Editing a nanobody against a Panacea domain protein

The target is a Panacea domain-containing protein from Pseudomonadota. Its binding site spans helices, strands and loops, mixing charged and hydrophobic side chains. All structures and outcomes here are computed predictions, and none comes from an assay.

Target sequence: MNQVCAAMPKVKAIGHNQSAQTGYRDRITVPACFAFLSDYETLAHNALSIVATAGTHNEEAMLVSHEREKMINAIIYFANHTRHLGKIKLFKLLYLLDFEHFRQTGRSVTGLDYRAWKFGPVPVALEQEWEEPEADMAQAIRIEPERVIDYVRETVAAQTEFDDSHFSNRELRIMANLAEQYRDELSHRMIDVTHAENGAWARVWNGGRGFDQPIDYAMSLRDDDPHRAAILEFAREHQALVQANQTTRG

Starting nanobody: QVQLVESGGGLVQAGGSLRLSCAASRRLDILESMAWFRQAPGKEREFVAKIRWIDGRTTYGDSVKGRFTISRDNAEYLVYLQMDSLKPEDTAVYYCAAGGSGWGSGRPEFFSYWGQGTQVTVSS

The predicted pose of the binder on its target:
């Protein structure tokens, strides 16, 4: 009974006839009518909000700067709400979070860049930090060895409480849906879910020919998505604001 | 399953050099890291060196920095440990290991696969 449709009765009774529009999530079993409707209507509002704030470079730069806090707290969230959370499963959950949010808004949640590896998408900055975490990450997260039959899992555990203060309601909803959907899933079964992101990882991996190539966020958008052009324009405008903020410091 | 076989151990005089090899039973691209550990009699297993598969980044234990070099071959089946300026304190059984890394390099409990070891003896 943890379905999103049941949790949002305030939406006008648009019925469950909109469930067909949520086929982008193969593994999500909730009635998708409100999630899909909420995505489109919220996307329109978020797109307008993004345009409204694009004229204030300092505000956009501050939003980008919170990406570190959001990444760490997303890890905390998944550690507290999923089982079997090893390195590969965590990387897949972060990928799904970021690409779904980008598909809806033109923005990632964490700001991470992803590359295609054999066992799934890899967030580059987190992979590079994994062995020698910065102080904030090391205080928040612990990695423990867990013997699993014939290998050792790097099991992720939270050491601090989840802080939701930097997340939007959309971001929180996506994290909760992912944690519920994949609570008990082992990382190898999650490979099939990357097709739900318009197949972005699989298309880049290309049977191994795309090893270590970047997975462009824009690939999460289907070519026939009616919002594709608007979402890509918002993404481009955000990139321009981030770049302008960096050059004014120089 | 990955099987690891060390070779190249032996007896050498202090100040000398020795090169160890570790052969994997299949390509290492499915593993995150390869490492060398050593264990002298009556001591705990000590981290020596590690190399990451994907980017070749290396990490060394404090006692061997500047004297030992870990490397891999282009065929991705072999990892080497070049040991220079050897000291009697380097006498140990040297083990090859493969697996993850965890926080902080060199924790043996994070490595899934281990070789049987090769003896290195450094005489005065």
């Amino acid at each position: 009974m943890n379905q999103v449709c049941a949790a949002m009765p305030k939406v006008k009774a648009i019925g469950h006839n909109q469930s067909a529009q949520t086929g982008y999530r193969d593994r999500i079993t909730v009635p998708a009518c409100f999630a899909f409707l909420s995505d489109y209507e919220t996307l329109a509002h978020n797109a307008l909000s993004i345009v409204a704030t694009a004229g204030t470079h300092n505000e956009e730069a501050m939003l980008v700067s919170h990406e570190r806090e959001k990444m760490i707290n997303a890890i905390i969230y998944f550690a507290n709400h999923t089982r079997h959370l090893g390195k590969i499963k965590l990387f897949k959950l972060l990928y799904l979070l970021d690409f779904e949010h980008f598909r809806q808004t033109g923005r990632s949640v964490t700001g991470l860049d992803y590359r295609a590896w054999k066992f799934g998408p890899v967030p580059v900055a987190l992979e590079q930090e994994w062995e020698e975490p910065e102080a904030d990450m090391a205080q928040a997260i612990r990695i423990e060895p867990e013997r699993v039959i014939d290998y050792v899992r790097e099991t992720v555990a939270a050491q601090t409480e989840f802080d939701d203060s930097h997340f939007s309601n959309r971001e929180l909803r996506i994290m909760a849906n992912l944690a519920e959907q994949y609570r008990d899933e082992l990382s190898h079964r999650m490979i099939d879910v990357t097709h739900a992101e318009n197949g972005a990882w699989a298309r880049v991996w290309n049977g191994g020919r795309g090893f270590d190539q970047p997975i462009d966020y824009a690939m999460s958008l289907r070519d026939d998505d009616p919002h594709r052009a608007a979402i890509l324009e918002f993404a481009r405008e955000h990139q321009a604001l981030v770049q302008a903020n960096q050059t004014t410091r120089g | 399953q990955v099987q690891l076989v060390e070779s190249g151990g032996g007896l050498v005089q202090a100040g000398g050099s020795l090169r160890l090899s570790c052969a994997a039973s299949r390509r290492l691209d499915i593993l995150e890291s390869m490492a060398w550990f050593r264990q002298a009699p009556g001591k705990e297993r000590e981290f020596v060196a590690k190399i990451r598969w994907i980017d070749g980044r290396t990490t060394y234990g404090d006692s061997v920095k500047g004297r030992f070099t870990i490397s891999r071959d282009n065929a991705e089946y072999l990892v080497y440990l070049q040991m220079d300026s050897l000291k009697p304190e380097d006498t140990a059984v040297y083990y090859c290991a493969a697996g993850g890394s965890g926080w902080g390099s060199g924790r043996p409990e994070f490595f899934s696969y281990w070789g049987q070891g090769t003896q290195v003896t450094v005489s005065s």

Numbering is sequential along each chain, without an antibody scheme. Edits are always in the binder, and their contact partners belong to the target. Each mutant is built on and compared with the incumbent, the best design so far.

1. Problem: How does R52L+F110W fare? Solution: The predicted effect is strongly negative. In CDR2, R52 forms a salt bridge with target E127, which leucine cannot do. In CDR3, tryptophan enlarges a ring resting on I143, E144, P145 and E154. The mutant cannot be placed reliably, so the cause stays open.

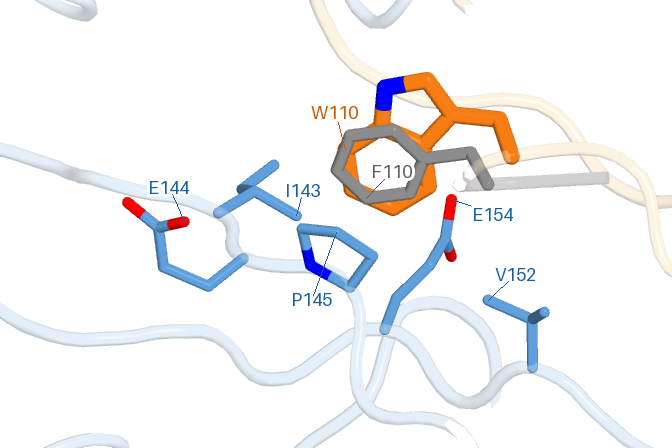
F110W near target I143, P145 and E154, with the old side chain gray, the new orange and the target blue. Here and below, any dashes link polar atoms that lie close in one sampled model; the discussion ignores those that don't recur across predictions.

2. Problem: What about I54M+F110L? Solution: Predicted binding is essentially unchanged. Methionine in CDR2 keeps isoleucine's contacts with target W117 and F211, while L110 retains I143, P145 and E154 but loses E144. Similar hydrophobic coverage may explain the tie. The incumbent stays.

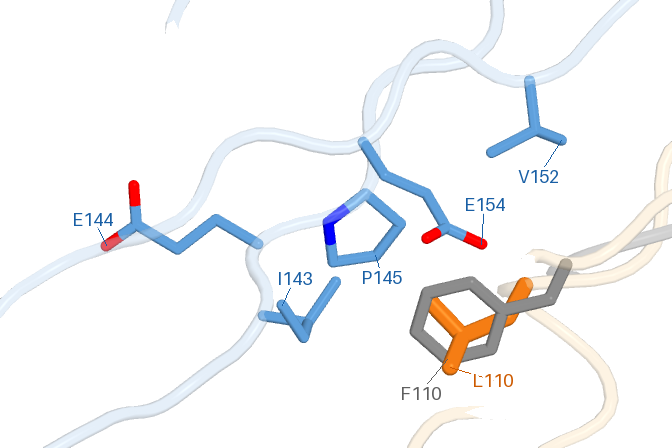
F110L beside target I143, E144, P145 and E154.

3. Problem: What does S101Y+G102Y do in CDR3? Solution: Predicted binding is reduced. Both original residues hydrogen-bond to target E154 through their backbones, whereas neither tyrosine holds a steady contact. Binder W103 also loses its bond to I141's backbone. The rings may be too bulky here.

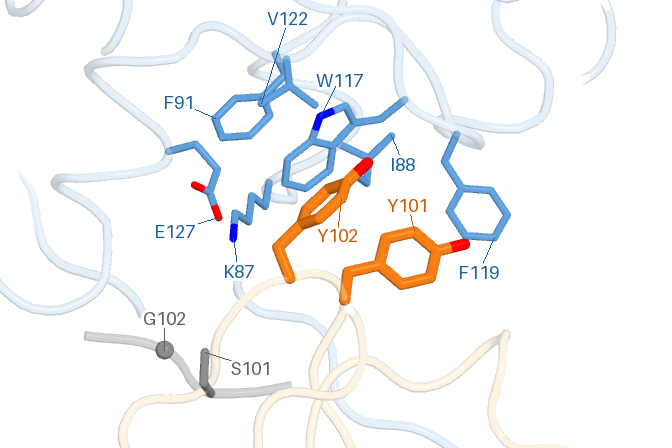
S101Y+G102Y near target K87, W117 and E127, with the old binder overlaid on the new pose.

4. Problem: How does E32F+S33T+I54L compare? Solution: Predicted binding is improved, making this the incumbent. In CDR1, E32 pairs with target K87 but sits near the acidic E127 and E154. F32 makes no steady contact, yet may relieve that repulsion. T33 turns a faint contact with E131 into a hydrogen bond, and L54 keeps W117 while leaving F211. No edit can be credited alone.

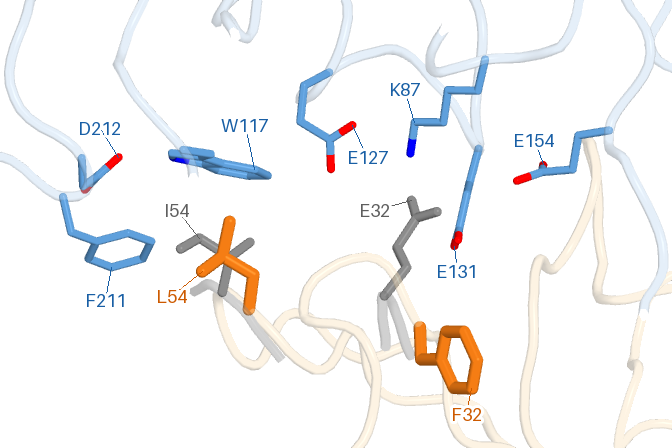
I54L+E32F near target K87, W117, E127 and F211.

5. Problem: What follows from R57S+S112F? Solution: Predicted binding is greatly reduced. Serine loses the hydrogen bond from R57, in CDR2, to target Q128's backbone, probably for lack of reach. In CDR3, F112 still lies against Y151 but trades serine's bond to V152's backbone for nonpolar contact.

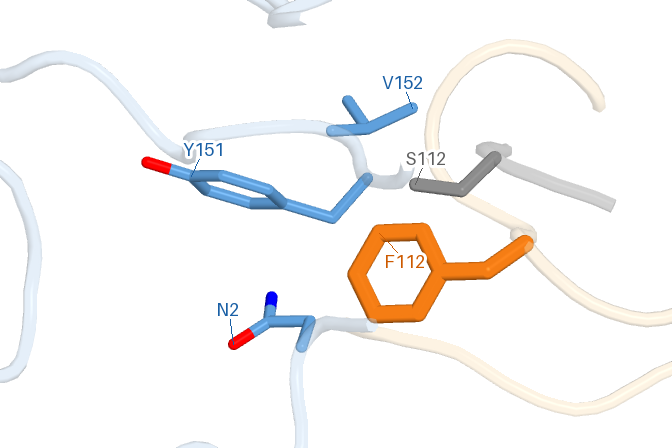
S112F beside target Y151 and V152.

6. Problem: How does I30L+L31W+S112L fare? Solution: The predicted effect is strongly negative. Position 30 in CDR1 loses target W117 and F211, and L112 cannot supply serine's bond to V152. W31 adds K87 to leucine's contacts with I88, W117 and F119, apparently without compensating.

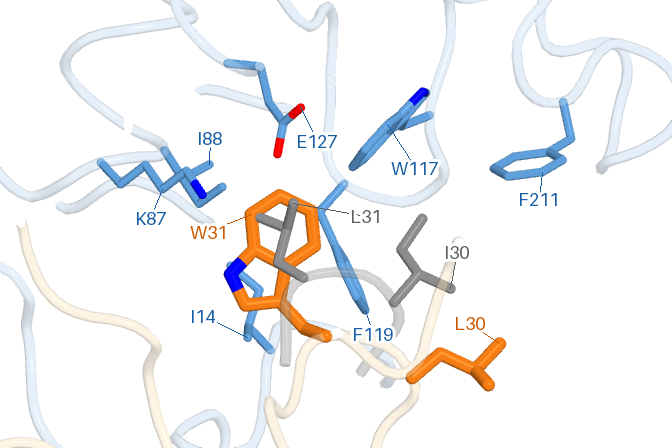
L31W+I30L near target I88, W117, F119 and F211.

7. Problem: And L31R+R57F? Solution: Predicted binding is reduced. R31 keeps leucine's partners but brings charge to a hydrophobic patch. F57 exchanges the bond to target Q128 for contact with the acidic E131 and E132, probably poor partners for a nonpolar ring.

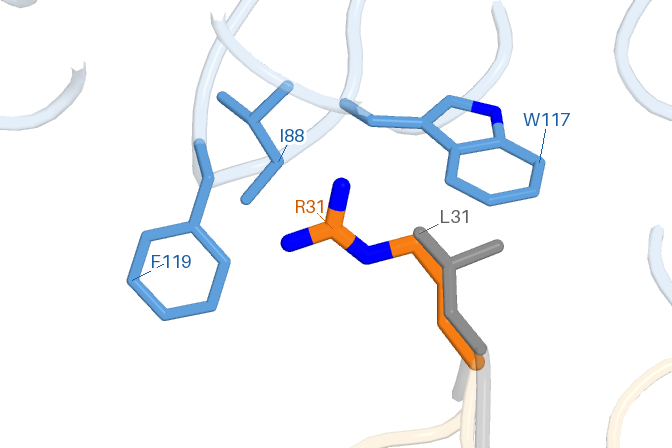
L31R near target I88, W117 and F119, with the old binder overlaid on the new pose.

8. Problem: What does L31F+R57P+F110L do? Solution: The predicted effect is large and negative. F31 loses target I88, P57 loses Q128, and L110 loses E144. Since mutant 2 tolerates F110L, suspicion falls on the other edits, including proline's backbone constraint.

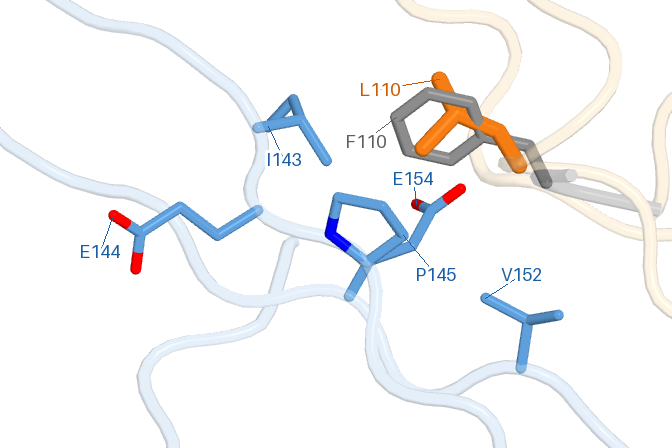
F110L beside target I143, P145 and E154.

9. Problem: How does I30Q+T33N compare? Solution: The predicted effect is positive, and this becomes the incumbent. Q30 leaves target W117 and F211 for K118, while N33 gives up the hydrogen bond to E131. Meanwhile binder D29 reaches F211, and F32 now nestles among K87, I88, F91, W117, F119 and E127. The gain plausibly comes from CDR1 resettling to seat that ring.

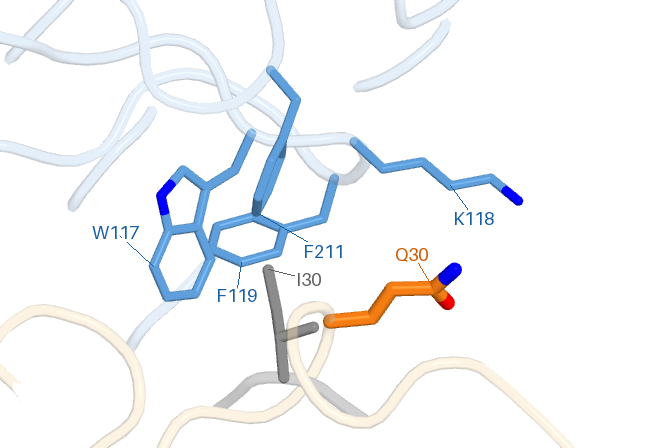
I30Q near target W117, K118 and F211.

10. Problem: What about F32Y+S105Y+F110I? Solution: Predicted binding is sharply reduced. Y32 loses phenylalanine's whole pocket, perhaps because its hydroxyl fits poorly, and I110 only grazes the strand that F110 covers. In CDR3, Y105 makes fuller contact with target E131 than serine and adds E132, apparently too little in return.

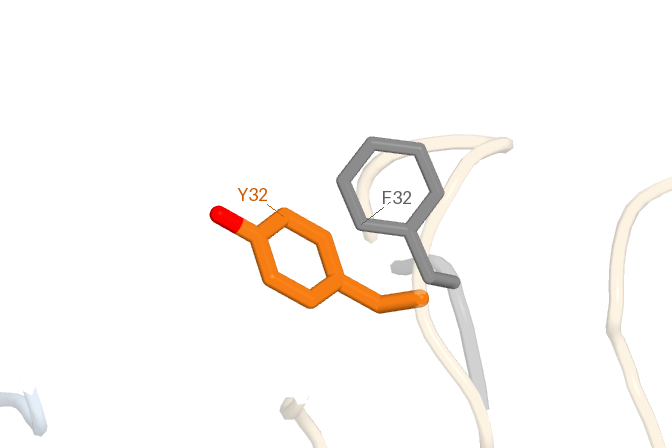
F32Y, with the old binder overlaid on the new pose and no target residue close enough to draw.

11. Problem: What follows from L31A+G102S? Solution: The predicted effect is strongly negative. A31 loses only a faint contact with target W117, and S102 keeps the backbone bond to E154 while adding I143. These contacts explain little, though binder F32 also loses F119, and R57 loses Q128.

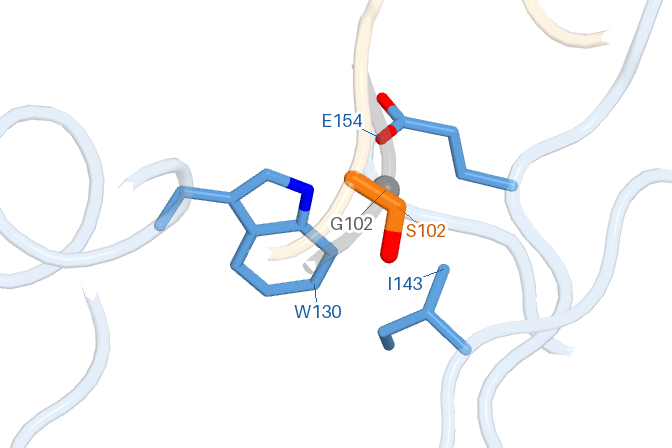
G102S near target W130, I143 and E154.

12. Problem: How does G104F+F110G+Y113F fare in CDR3? Solution: Predicted binding is greatly reduced, with no dependable pose. Phenylalanine may crowd G104's backbone bond to target E131, and G110 has no side chain to cover I143 and P145. Y113 only brushes D150 and Y151, so its hydroxyl seems less important.

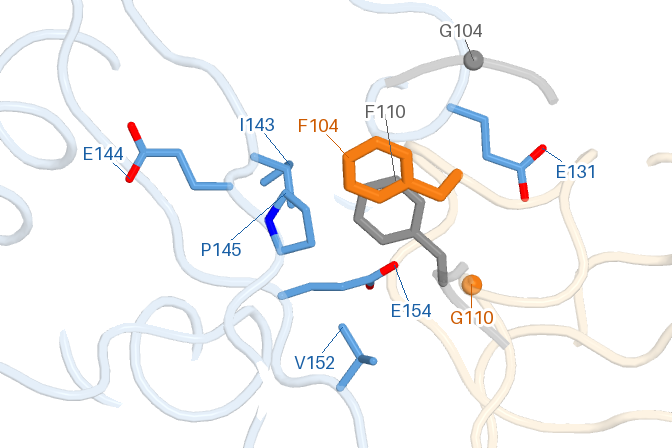
F110G+G104F near target E131, I143 and P145.

13. Problem: What does L54I+S112D do? Solution: The predicted effect is large and negative. L54 now contacts target W117, V124 and E127, whereas isoleucine keeps only W117 and adds F211. D112 still bonds to V152 but leaves Y151. Binder F32 loses K87 and I88, suggesting a disturbed CDR1.

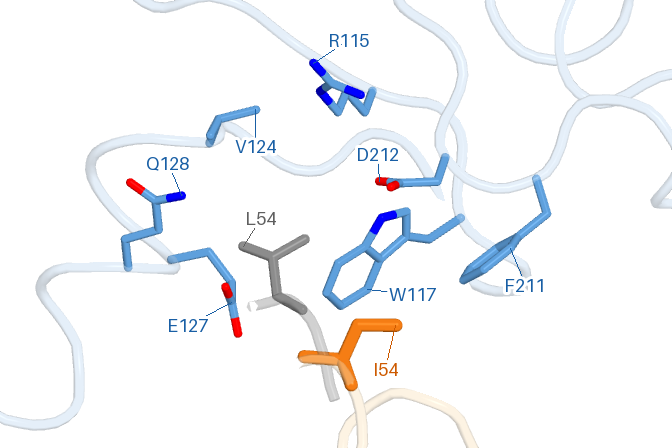
L54I near target W117, V124, E127 and F211.

14. Problem: And L54V+E109V? Solution: Predicted binding is much reduced. The shorter V54 reaches only target W117, and binder F32 again loses K87 and I88. In CDR3, V109 keeps glutamate's contact with P145, so position 54 is the likelier cause, though unproven.

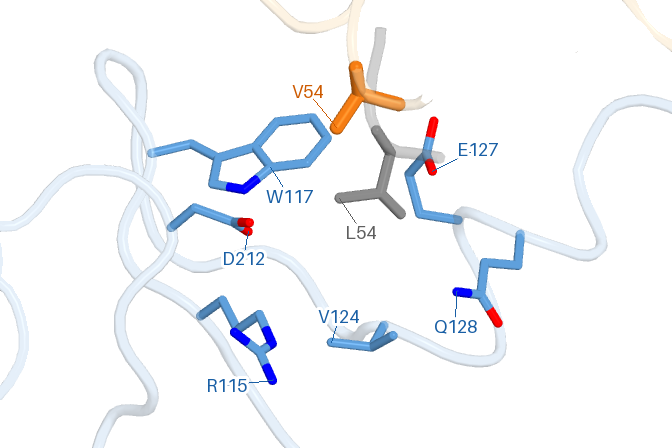
L54V near target W117, V124 and E127.

15. Problem: How does D29Q+S112D compare? Solution: The predicted effect is strongly negative. Q29 keeps target F211, and D112 keeps Y151 and the V152 bond, so the edited positions' contacts offer no explanation. Elsewhere, binder F32 loses F119, and S101 loses its bond to E154.

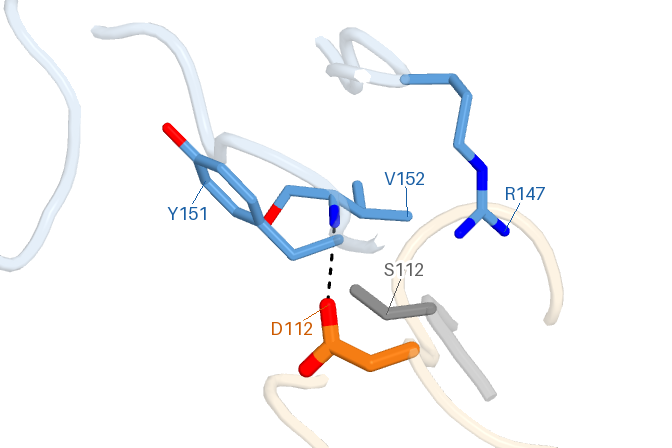
S112D near target R147, Y151 and V152.

16. Problem: What about G102H+G104L? Solution: Predicted binding is greatly reduced. H102 preserves the backbone bond to target E154, but L104 trades the bond to E131 for contact with P133. Binder F32 also loses K87 and I88. The loop may depend on glycine's compactness and flexibility.

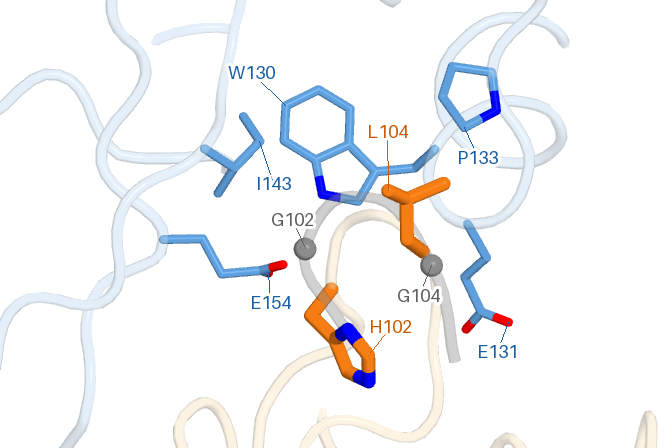
G102H+G104L near target E131, P133 and E154.

The best design is mutant 9, which carries I30Q+E32F+S33N+I54L relative to the start. Its predicted binding is greatly improved, and its interface is modelled with confidence.

Final sequence: QVQLVESGGGLVQAGGSLRLSCAASRRLDQLFNMAWFRQAPGKEREFVAKIRWLDGRTTYGDSVKGRFTISRDNAEYLVYLQMDSLKPEDTAVYYCAAGGSGWGSGRPEFFSYWGQGTQVTVSS

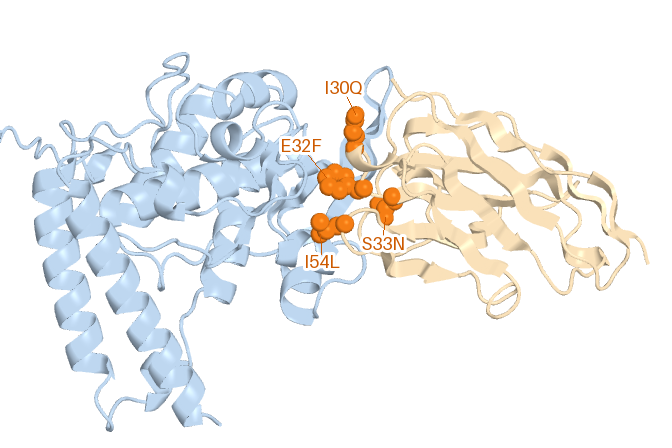
The final complex, with the target pale blue, the binder pale orange and side chains that differ from the start as orange spheres.

What does this target want? The predictions favor hydrophobic binder side chains at several patches: F32 by target I88, F91, W117 and F119; L54 on W117 and V124; and F110, or possibly leucine, on I143 and P145. Binder W103, never edited, lies among W130, P133, M137, I141 and I143. Polar Q30 and N33 accompany the seated F32.

They also favor positive binder residues facing the acidic helix region, with K50 pairing with target E131, R52 with E127, and R57 reaching Q128's backbone. In CDR3, small S101, G102 and G104 make backbone bonds to E154 and E131, and S112 bonds to V152.

The predictions argue against acid at binder position 32, tyrosine there, bulk at 101, 102 or 104, shortening 54, and replacing L31, R52, R57 or S112. Every mutant combines edits, so each single-position preference remains an inference.